# A Nanobody on the Helices of a COX Assembly Mitochondrial Protein

The surface this binder covers is a helical one, with a greasy groove bordered by charged and polar side chains. It belongs to a COX assembly mitochondrial protein from Streptophyta, and the binder is a nanobody, a single antibody domain that reaches its target mainly through three loops, CDR1 to CDR3. Every structure and every outcome below is a model's computed opinion of the interface; nothing here was measured in a lab.

Target sequence: MDLGRAREEILRKKEEEALRSKMKARALKECKTTLTAFAECARGRTISVVWACKAQSREMNECLHQYTNDEVFEQQKQDYMNQRRAQNESE

Starting nanobody: EVQLVESGGGLVQTGDSLRLSCAASGSLLGFYDMAWFRQAPGKQRELVARVYLDGGTKYADFAKVRFTISRDTAKQTVYLQMSSLRPEDTAVYYCAVEIFVDSYWGQGTQVTVSS

Predicted starting complex, target first:
């Protein structure tokens, strides 16, 4: 197997971890409205937040799932690998 | 630390029903969803159904009619009732706990549907 070709076709573990961290960070950014709504509901509550803020938690979690699913990660991987390939060619 | 144990998988025939169970061990503090995913050989893992803390649900299109997800929050357990099973439902079924931006997965339980 050509080691250079194998590296171009797969993601290293460190690269994968970095991409997952970026995906999670984007989710938090994109879901700021629902995160804020949950935070407002939770303000001043302790244990009652579990009962009182279920709807806000659901809306927040639904938003987060839109940005942290396998389909989003696979697209992010493809975009990263395309950029890495283009950078290698321009040198 | 969260550990998930799935059970209820097996070999069944077309048209049969099967009930999957998954219990999460460890302390789950805060807000979490529970879900079932499945992965057939050579395919990407896909959502089957999700149940939220408030009891709301979301189903994949293939599951809307034939499958029912439910949870027992006190037991930290999620169930998947599968009816009218077809060979294309053959897959490893994974239980997941979804907390914020993180997911925790079980080892999976094999469901095989013969024609």
């Amino acid at each position: 197997m050509d080691l250079g070709r194998a590296r171009e076709e797969i993601l290293r573990k460190k690269e994968e971890e970095a991409l997952r961290s970026k995906m999670k960070a984007r989710a938090l950014k994109e879901c700021k409205t629902t995160l804020t709504a949950f935070a407002e509901c939770a303000r001043g509550r302790t244990i009652s937040v579990v009962w009182a803020c279920k709807a806000q938690s659901r809306e927040m979690n639904e938003c987060l799932h839109q940005y942290t699913n396998d389909e989003v990660f696979e697209q992010q991987k493809q975009d990263y690998m395309n950029q890495r390939r283009a950078q290698n060619e321009s040198e | 630390e969260v550990q998930l144990v799935e059970s209820g998988g097996g070999l069944v025939q077309t048209g049969d029903s099967l009930r999957l169970s998954c219990a999460a061990s460890g302390s789950l503090l805060g807000f979490y969803d529970m879900a079932w995913f499945r992965q057939a050989p050579g395919k990407q893992r896909e959502l089957v159904a999700r149940v939220y803390l408030d009891g709301g649900t979301k189903y994949a299109d293939f599951a809307k009619v034939r499958f029912t997800i439910s949870r027992d929050t006190a037991k930290q357990t999620v169930y998947l009732q599968m009816s009218s099973l077809r060979p294309e439902d053959t897959a490893v079924y994974y239980c997941a706990v979804e907390i914020f931006v993180d997911s925790y997965w079980g080892q999976g339980t094999q469901v095989t549907v013969s024609s």

Residues are numbered sequentially along each chain, not by an antibody scheme. On the target, Leu28, Leu35, Phe38, Val49, Val50, Met60 and Leu64 supply the greasy part. Lys24, Lys54 and Arg58 add positive charge, Asp70 adds negative charge, and Asn61 and His65 offer polar groups. In the starting model, the binder's Phe31 (CDR1) and Phe100 (CDR3) sit on greasy residues, while its Asp54 (CDR2), Asp102 (CDR3) and Arg45 (framework) pair with opposite charges. This design is the first baseline; a mutant replaces it only if its predicted binding is stronger.

## 1. E98L/F100I

Both edits fall in CDR3. In the baseline, the binder's Glu98 packs against the target's His65, and its Phe100 fills a pocket formed by Leu28, Leu35, Met60 and Leu64. The mutant swaps an acid for a greasy side chain and an aromatic ring for a smaller branched one.

Predicted binding is much weaker, and the baseline stays. The model finds no reliable placement for the mutant, so there are no new contacts to read. Isoleucine probably fills the pocket less well than phenylalanine, but the two edits cannot be separated.

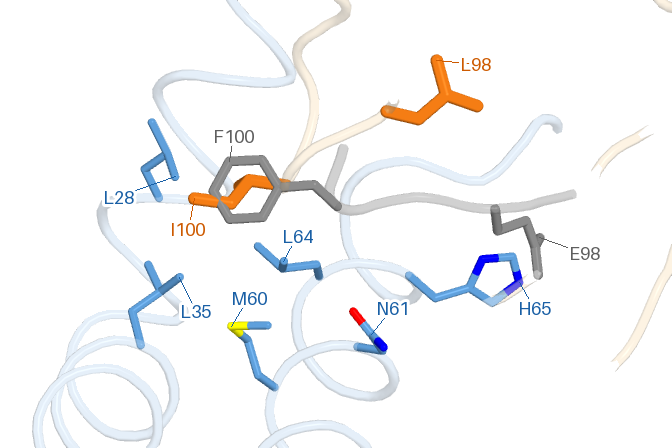
E98L/F100I near the target's Leu28, Leu35, Met60, Leu64 and His65, with the old side chains gray, the new ones orange and the target's residues blue. In every panel, a dashed line is a polar contact in that particular model; only those that persist from model to model count as bonds in the text.

## 2. D54E

Asp54 lies in CDR2, where it packs on the target's Lys54 and Arg58 and forms a salt bridge with Arg58. The edit keeps the negative charge but lengthens the side chain by one carbon.

The prediction turns much weaker, so the edit is dropped. The model loses its grip on how the mutant docks. Since the charge is unchanged, the added length may be what disturbs the fit here, though the contacts do not show how.

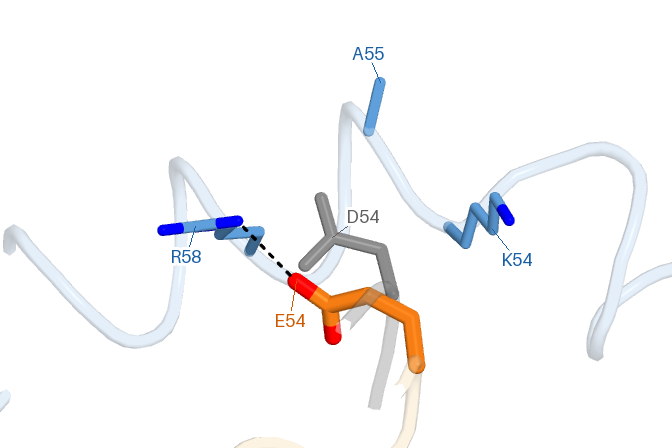
D54E beside the target's Lys54, Ala55 and Arg58.

## 3. D102K

Near the end of CDR3, the binder's Asp102 makes a salt bridge with the target's Lys24. The edit reverses its charge.

Predicted binding is far weaker, and the baseline is unchanged. No dependable arrangement emerges for Lys102. The likely reason is simple: two positive side chains repel where an opposite pair attracted.

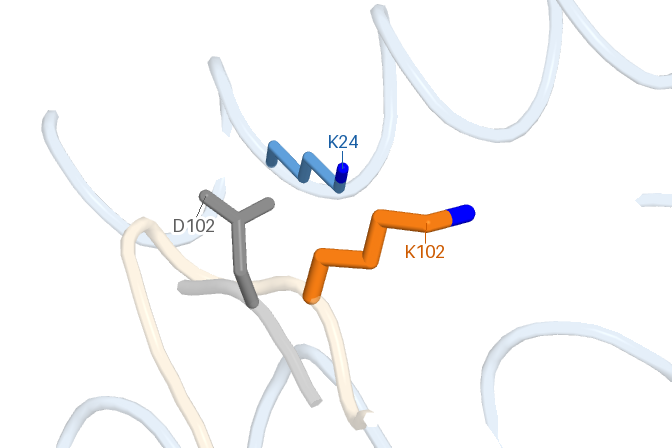
D102K facing the target's Lys24, with the mutant laid onto the earlier design's pose.

## 4. F31M/D54T

Phe31 in CDR1 packs on the target's Phe38, Val49, Val50 and Ser57. Asp54 again brings its packing on Lys54 and Arg58 and its salt bridge with Arg58. This mutant makes the first side chain flexible and non-aromatic, and the second neutral.

The result is much weaker predicted binding; neither edit is kept. The docking is too uncertain to assign contacts. Losing the acid beside two positive residues is a plausible cost, but the lost ring could matter as much, and the pair does not tell them apart.

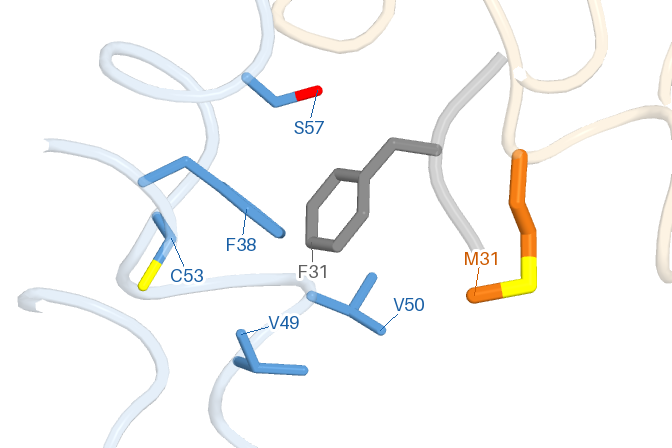
F31M near the target's Phe38, Val49, Val50, Cys53 and Ser57, with the mutant laid onto the earlier design's pose.

## 5. G56R

Gly56, also in CDR2, has no side chain and only grazes the target's Arg58. The edit puts a long, positively charged one there.

Predicted binding drops a long way, and the baseline holds. The model cannot place this mutant with any assurance either. An arginine brought close to the target's own arginine probably adds both repulsion and bulk.

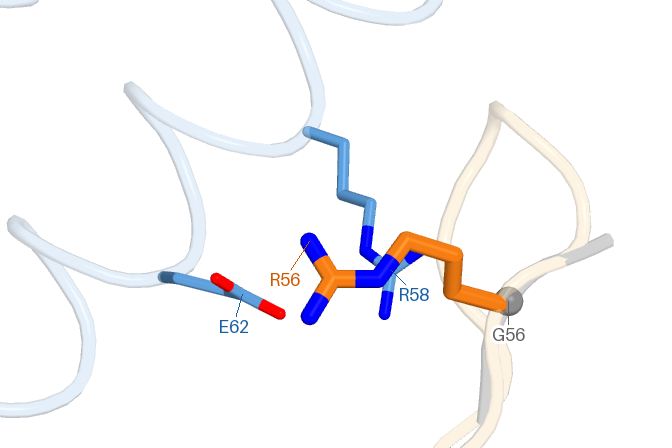
G56R near the target's Arg58 and Glu62, with the mutant laid onto the earlier design's pose.

## 6. D33N

In CDR1, the binder's Asp33 hydrogen-bonds to the target's Asn61 and His65 and packs on Asn61. The edit trades its charged acid for a neutral amide of nearly the same size.

Predicted binding is stronger, and D33N is carried forward into a new baseline. Asn33 keeps the hydrogen bond to Asn61 but not the one to His65. Elsewhere, the binder's Gln44 now packs on the target's Asp70, while Glu98 loses its packing on His65. A neutral amide may cost less to bury than a charged acid, which would offset the lost bond.

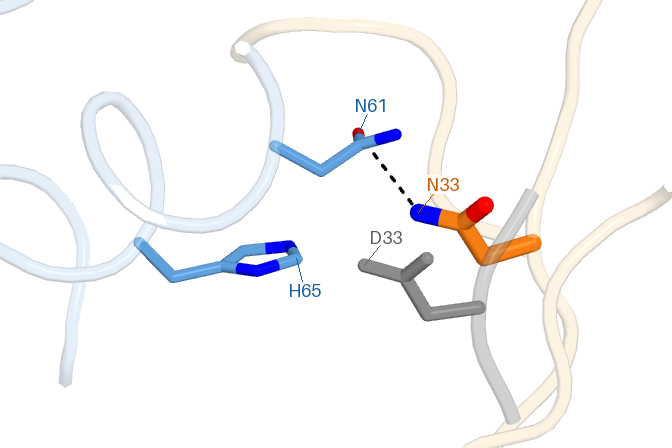
D33N beside the target's Asn61 and His65.

## 7. V101L

Val101 in CDR3 packs on the target's Lys24, Leu28 and Thr68. The edit keeps it greasy but makes it larger.

Predicted binding is weaker, so Val101 stays. Leu101 touches Lys24, Leu28 and Leu64, and the binder's Phe31, Tyr52 and Phe100 each pick up a contact. Yet Asn33 loses its hydrogen bond to Asn61, and Gln44 lets go of Asp70. The extra bulk seems to shift the interface, giving up polar contacts for greasy ones.

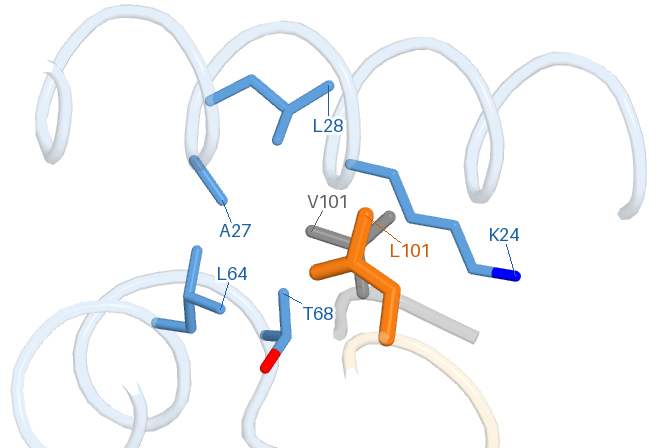
V101L against the target's Lys24, Ala27, Leu28, Leu64 and Thr68.

## 8. F31T/Y52A

Here two aromatic residues are cut back at once. Phe31 packs on the target's Phe38, Val49 and Val50; Tyr52, in CDR2, packs on Arg58 and Asn61.

The mutant is predicted to bind more weakly, and the baseline remains. Thr31 only brushes Phe38, Val49 and Ser57, and Ala52 has no steady contact at all. Asn33's bond to Asn61 and Gln44's contacts with Asp70 disappear too. Lost aromatic surface is the likely cause, though the share of each edit is unknown.

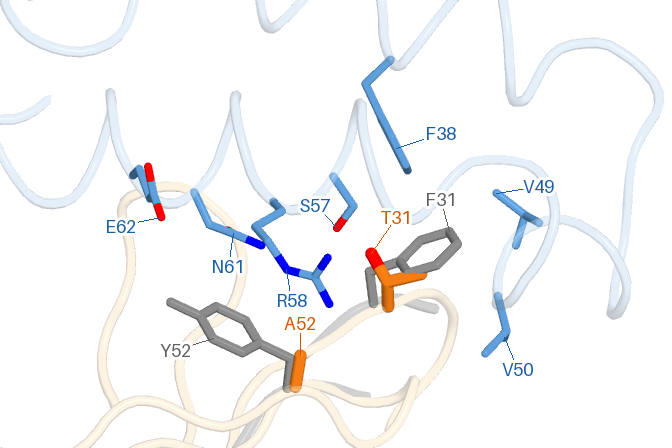
F31T/Y52A near the target's Phe38, Val49, Val50, Arg58 and Asn61.

## 9. Y52W

The same Tyr52, resting on the target's Arg58 and Asn61, is now enlarged rather than trimmed. Tryptophan remains aromatic but is bulkier and lacks the hydroxyl.

Predicted binding is much weaker, and the edit is not kept. The model no longer settles on a clear docking. Tryptophan may simply be too large for this spot.

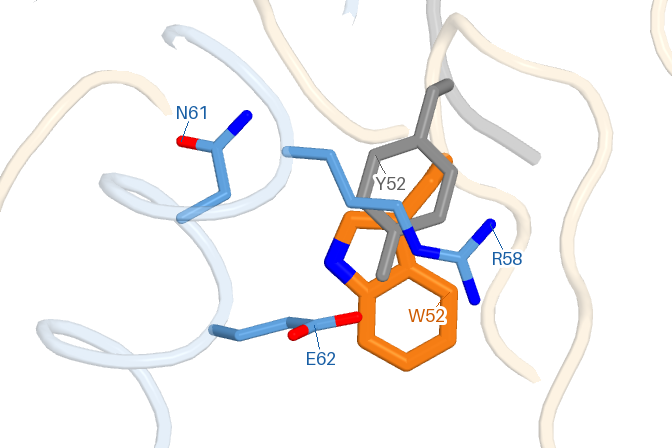
Y52W beside the target's Arg58, Asn61 and Glu62.

## 10. F31K/L53F

Phe31 covers the target's Phe38, Val49 and Val50, and its CDR2 neighbor Leu53 packs on Val50. The mutant places a charged lysine at the first position and an aromatic ring at the second.

The prediction is far weaker, leaving the baseline in place. With no trustworthy pose, the new contacts are unknown. A positive charge suits a greasy patch poorly, so F31K is a reasonable suspect, but this mutant does not test L53F separately.

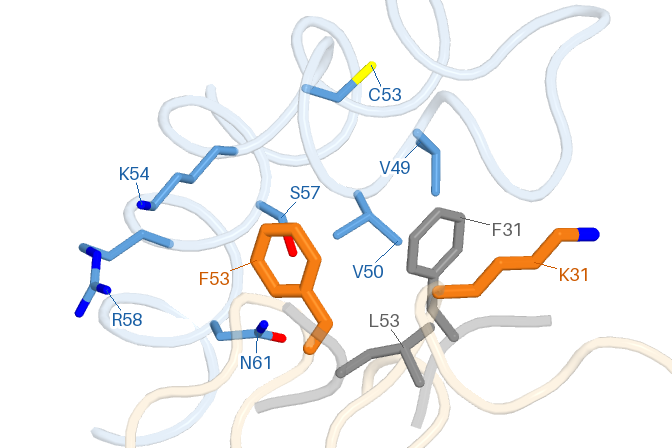
F31K/L53F around the target's Val49, Val50, Lys54 and Ser57.

## 11. E98D

In the current baseline, Glu98 only skims the target's His65. The edit retains the acid and shortens it by one carbon.

Despite that modest change, predicted binding is much weaker, and Glu98 stays. The mutant's placement is unclear. Aspartate may fall short of His65, but so light a contact hardly explains so large a drop.

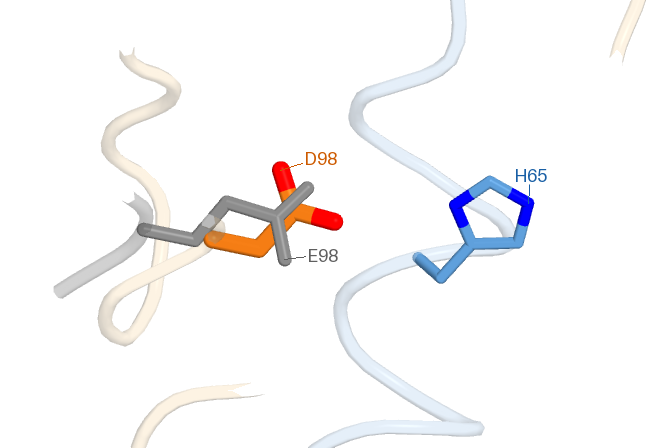
E98D near the target's His65.

## 12. G56N

Position 56 returns, this time with a small, neutral, polar side chain. Gly56 barely meets the target's Arg58.

Predicted binding is weaker, and glycine is retained. Asn56 makes no more of Arg58 than glycine did, while Tyr52 loses its packing on Arg58 and Gln44 its packing on Asp70. Even a modest side chain seems to crowd its surroundings.

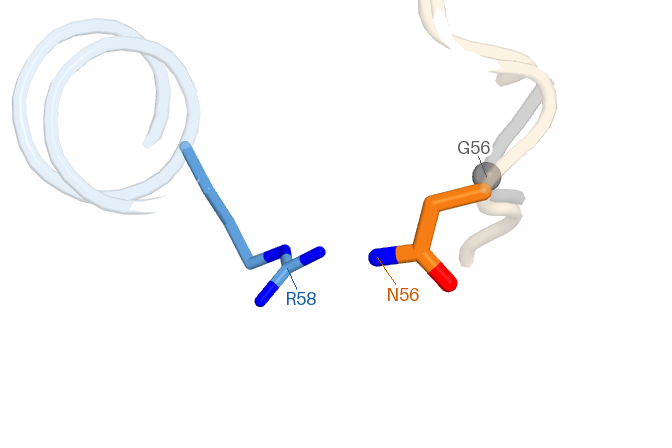
G56N beside the target's Arg58.

## 13. D54F

Asp54 packs on the target's Lys54 and keeps its salt bridge with Arg58. The edit exchanges this acid for a large greasy ring.

Predicted binding is far weaker, so Asp54 remains. Phe54 does find greasy company, packing on Phe38, Val49, Val50 and Ser57, but the salt bridge is gone, as are Gln44's contacts with Asp70. New greasy contact apparently does not repay the lost charge pairing.

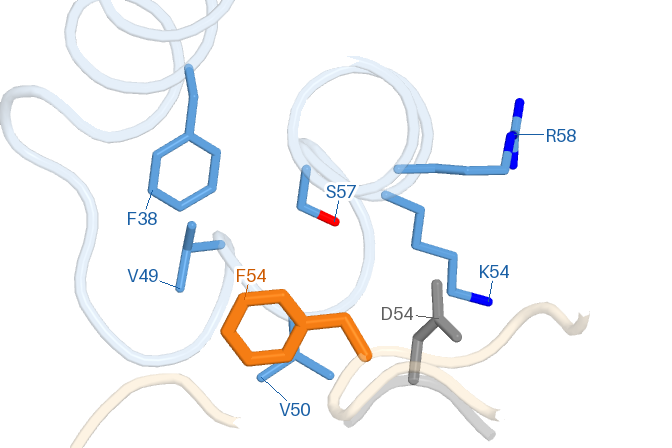
D54F near the target's Phe38, Val49, Val50, Lys54 and Arg58.

## 14. D54N/E98Y

This mutant removes two negative charges. Asp54 packs on the target's Lys54 and pairs with Arg58; Glu98 lightly touches His65.

Predicted binding is much weaker, and both acids stay. The model offers no firm docking to examine. Asn54 resembles aspartate in size but cannot form the salt bridge, a likely part of the loss; E98Y may contribute as well.

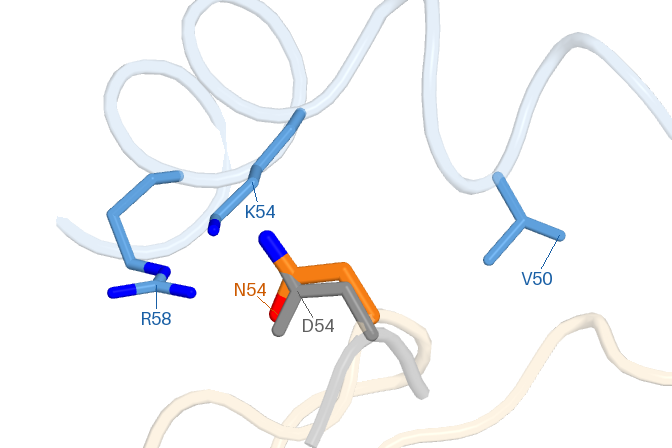
D54N near the target's Val50, Lys54 and Arg58, with the mutant laid onto the earlier design's pose.

## 15. L53F/D54E

Two neighbors in CDR2 change together. Leu53 packs on the target's Val50, and Asp54 packs on Lys54 with a salt bridge to Arg58. The first edit adds a ring; the second lengthens the acid.

Predicted binding is stronger, and both edits join the baseline. Phe53 still packs on Val50 and Glu54 on Lys54, though the salt bridge with Arg58 is no longer seen. Phe53 offers more greasy surface, which may help, but the credit belongs to the pair: D54E failed alone in the original design, and neither edit has been tried alone in this baseline.

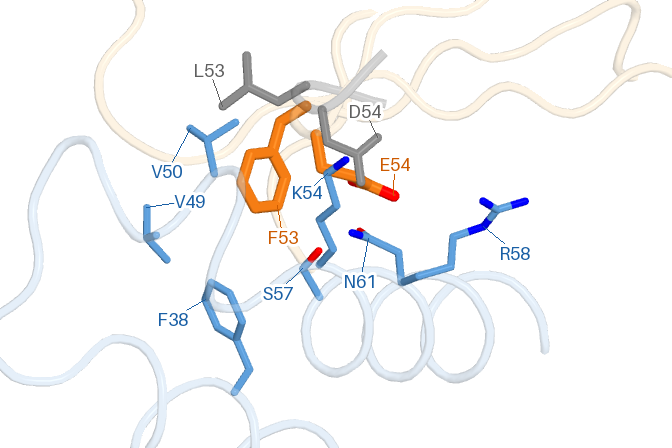
L53F/D54E near the target's Val50, Lys54, Ser57 and Arg58.

## 16. F53N

The newly placed Phe53 packs on the target's Val50. The edit replaces it with a small polar side chain.

Predicted binding becomes much weaker, and Phe53 stays. Asn53 scarcely reaches Val50, and Glu98 loses the hydrogen bond it makes to His65 in this baseline. A polar amide is a poor match for a greasy valine.

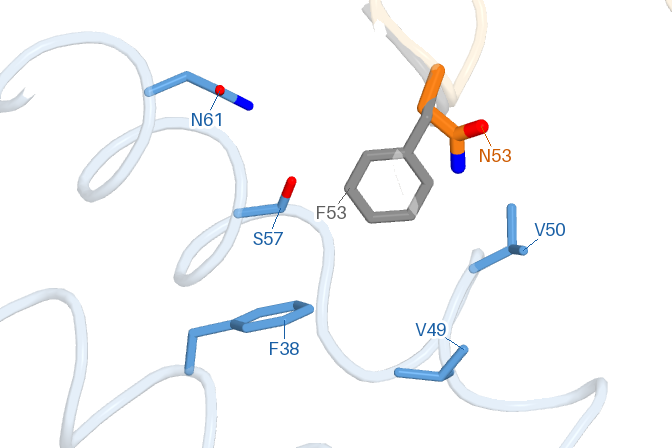
F53N near the target's Phe38, Val49, Val50 and Ser57.

## 17. F31L/E54W

Phe31 now packs on the target's Phe38 and Val49, and Glu54 packs on Lys54. The mutant gives up the ring at 31 and the acid at 54, where a bulky ring takes over.

Predicted binding is far weaker; the baseline survives intact. Its docking cannot be read with confidence. Removing the negative charge beside Lys54 is a likely cost, but F31L may share the blame.

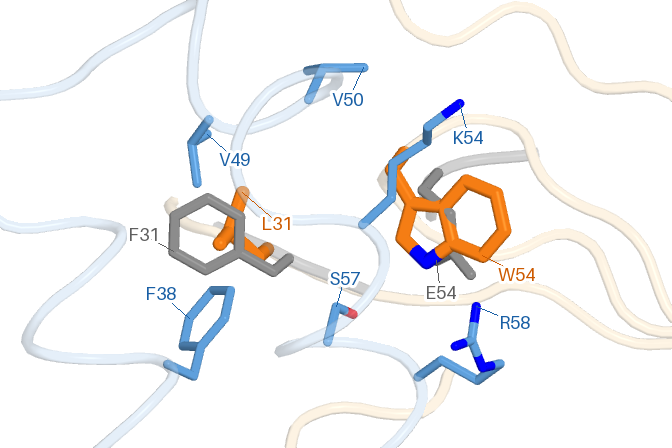
F31L/E54W near the target's Phe38, Val49, Val50, Lys54 and Arg58.

## 18. F100W

Phe100 packs on the target's Leu35, Met60 and Leu64. The edit keeps an aromatic side chain but enlarges it.

Predicted binding is weaker, and Phe100 is kept. Trp100 holds Leu35 and Met60 and reaches Phe38, but loses Leu64. The larger ring probably fits this pocket less neatly.

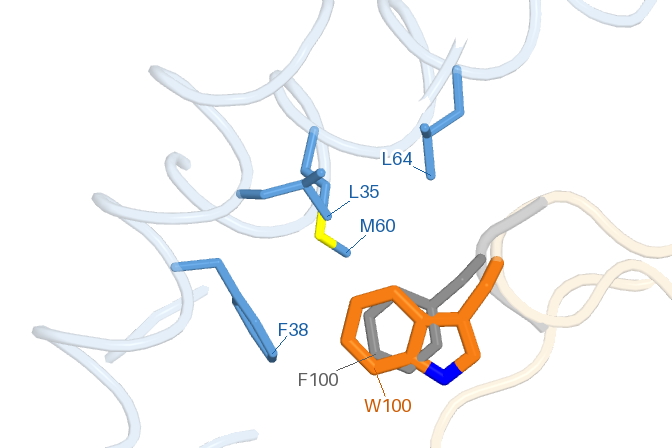
F100W in the pocket lined by the target's Leu35, Phe38, Met60 and Leu64.

## The final design

The best design is the baseline left standing, which carries D33N/L53F/D54E. Its predicted binding is far stronger than the start's, although the model is only moderately confident in the interface.

Final nanobody: EVQLVESGGGLVQTGDSLRLSCAASGSLLGFYNMAWFRQAPGKQRELVARVYFEGGTKYADFAKVRFTISRDTAKQTVYLQMSSLRPEDTAVYYCAVEIFVDSYWGQGTQVTVSS

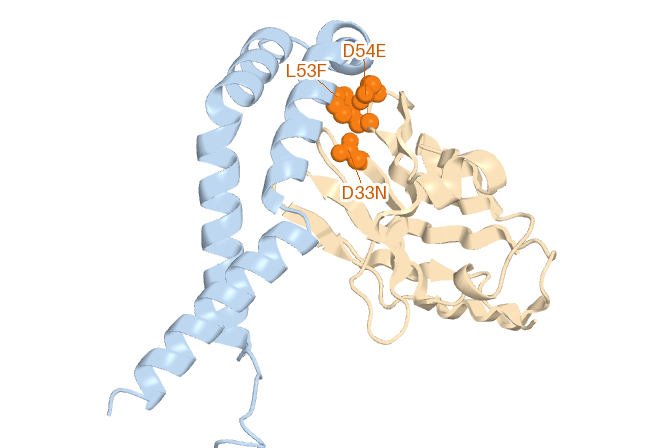
The whole final complex, with the target pale blue, the binder pale orange and the side chains that differ from the start shown as orange spheres.

## What this target wants from a binder

The predictions favor a binder that matches the greasy groove with rings and the charged border with opposite charges. Phe100 suits the pocket of Leu35, Met60 and Leu64, and tryptophan does worse there. Phe53 suits Val50, where asparagine fails. Phe31 covers Phe38 and Val49; every replacement tried there lost, but always alongside another edit, so its importance is likely rather than shown. Val101 is preferred over the larger leucine.

Among the polar positions, Asp102 should stay negative opposite Lys24. Position 54 favors an acid near Lys54 and Arg58, but which acid works seems to depend on its surroundings, since glutamate succeeded only together with Phe53 and in the Asn33 background. Asn33 is favored over aspartate facing Asn61. Glu98 is best left alone near His65, as even aspartate fails. Tyr52 does not tolerate tryptophan, and Gly56 should stay bare, since both asparagine and arginine weaken the prediction.

What to avoid, then, is positive charge facing Lys24 or Arg58, polar side chains against Val50, and added bulk where the fit is already close. More contacts are no guarantee either: V101L and D54F both gained greasy ones and were still predicted to bind more weakly.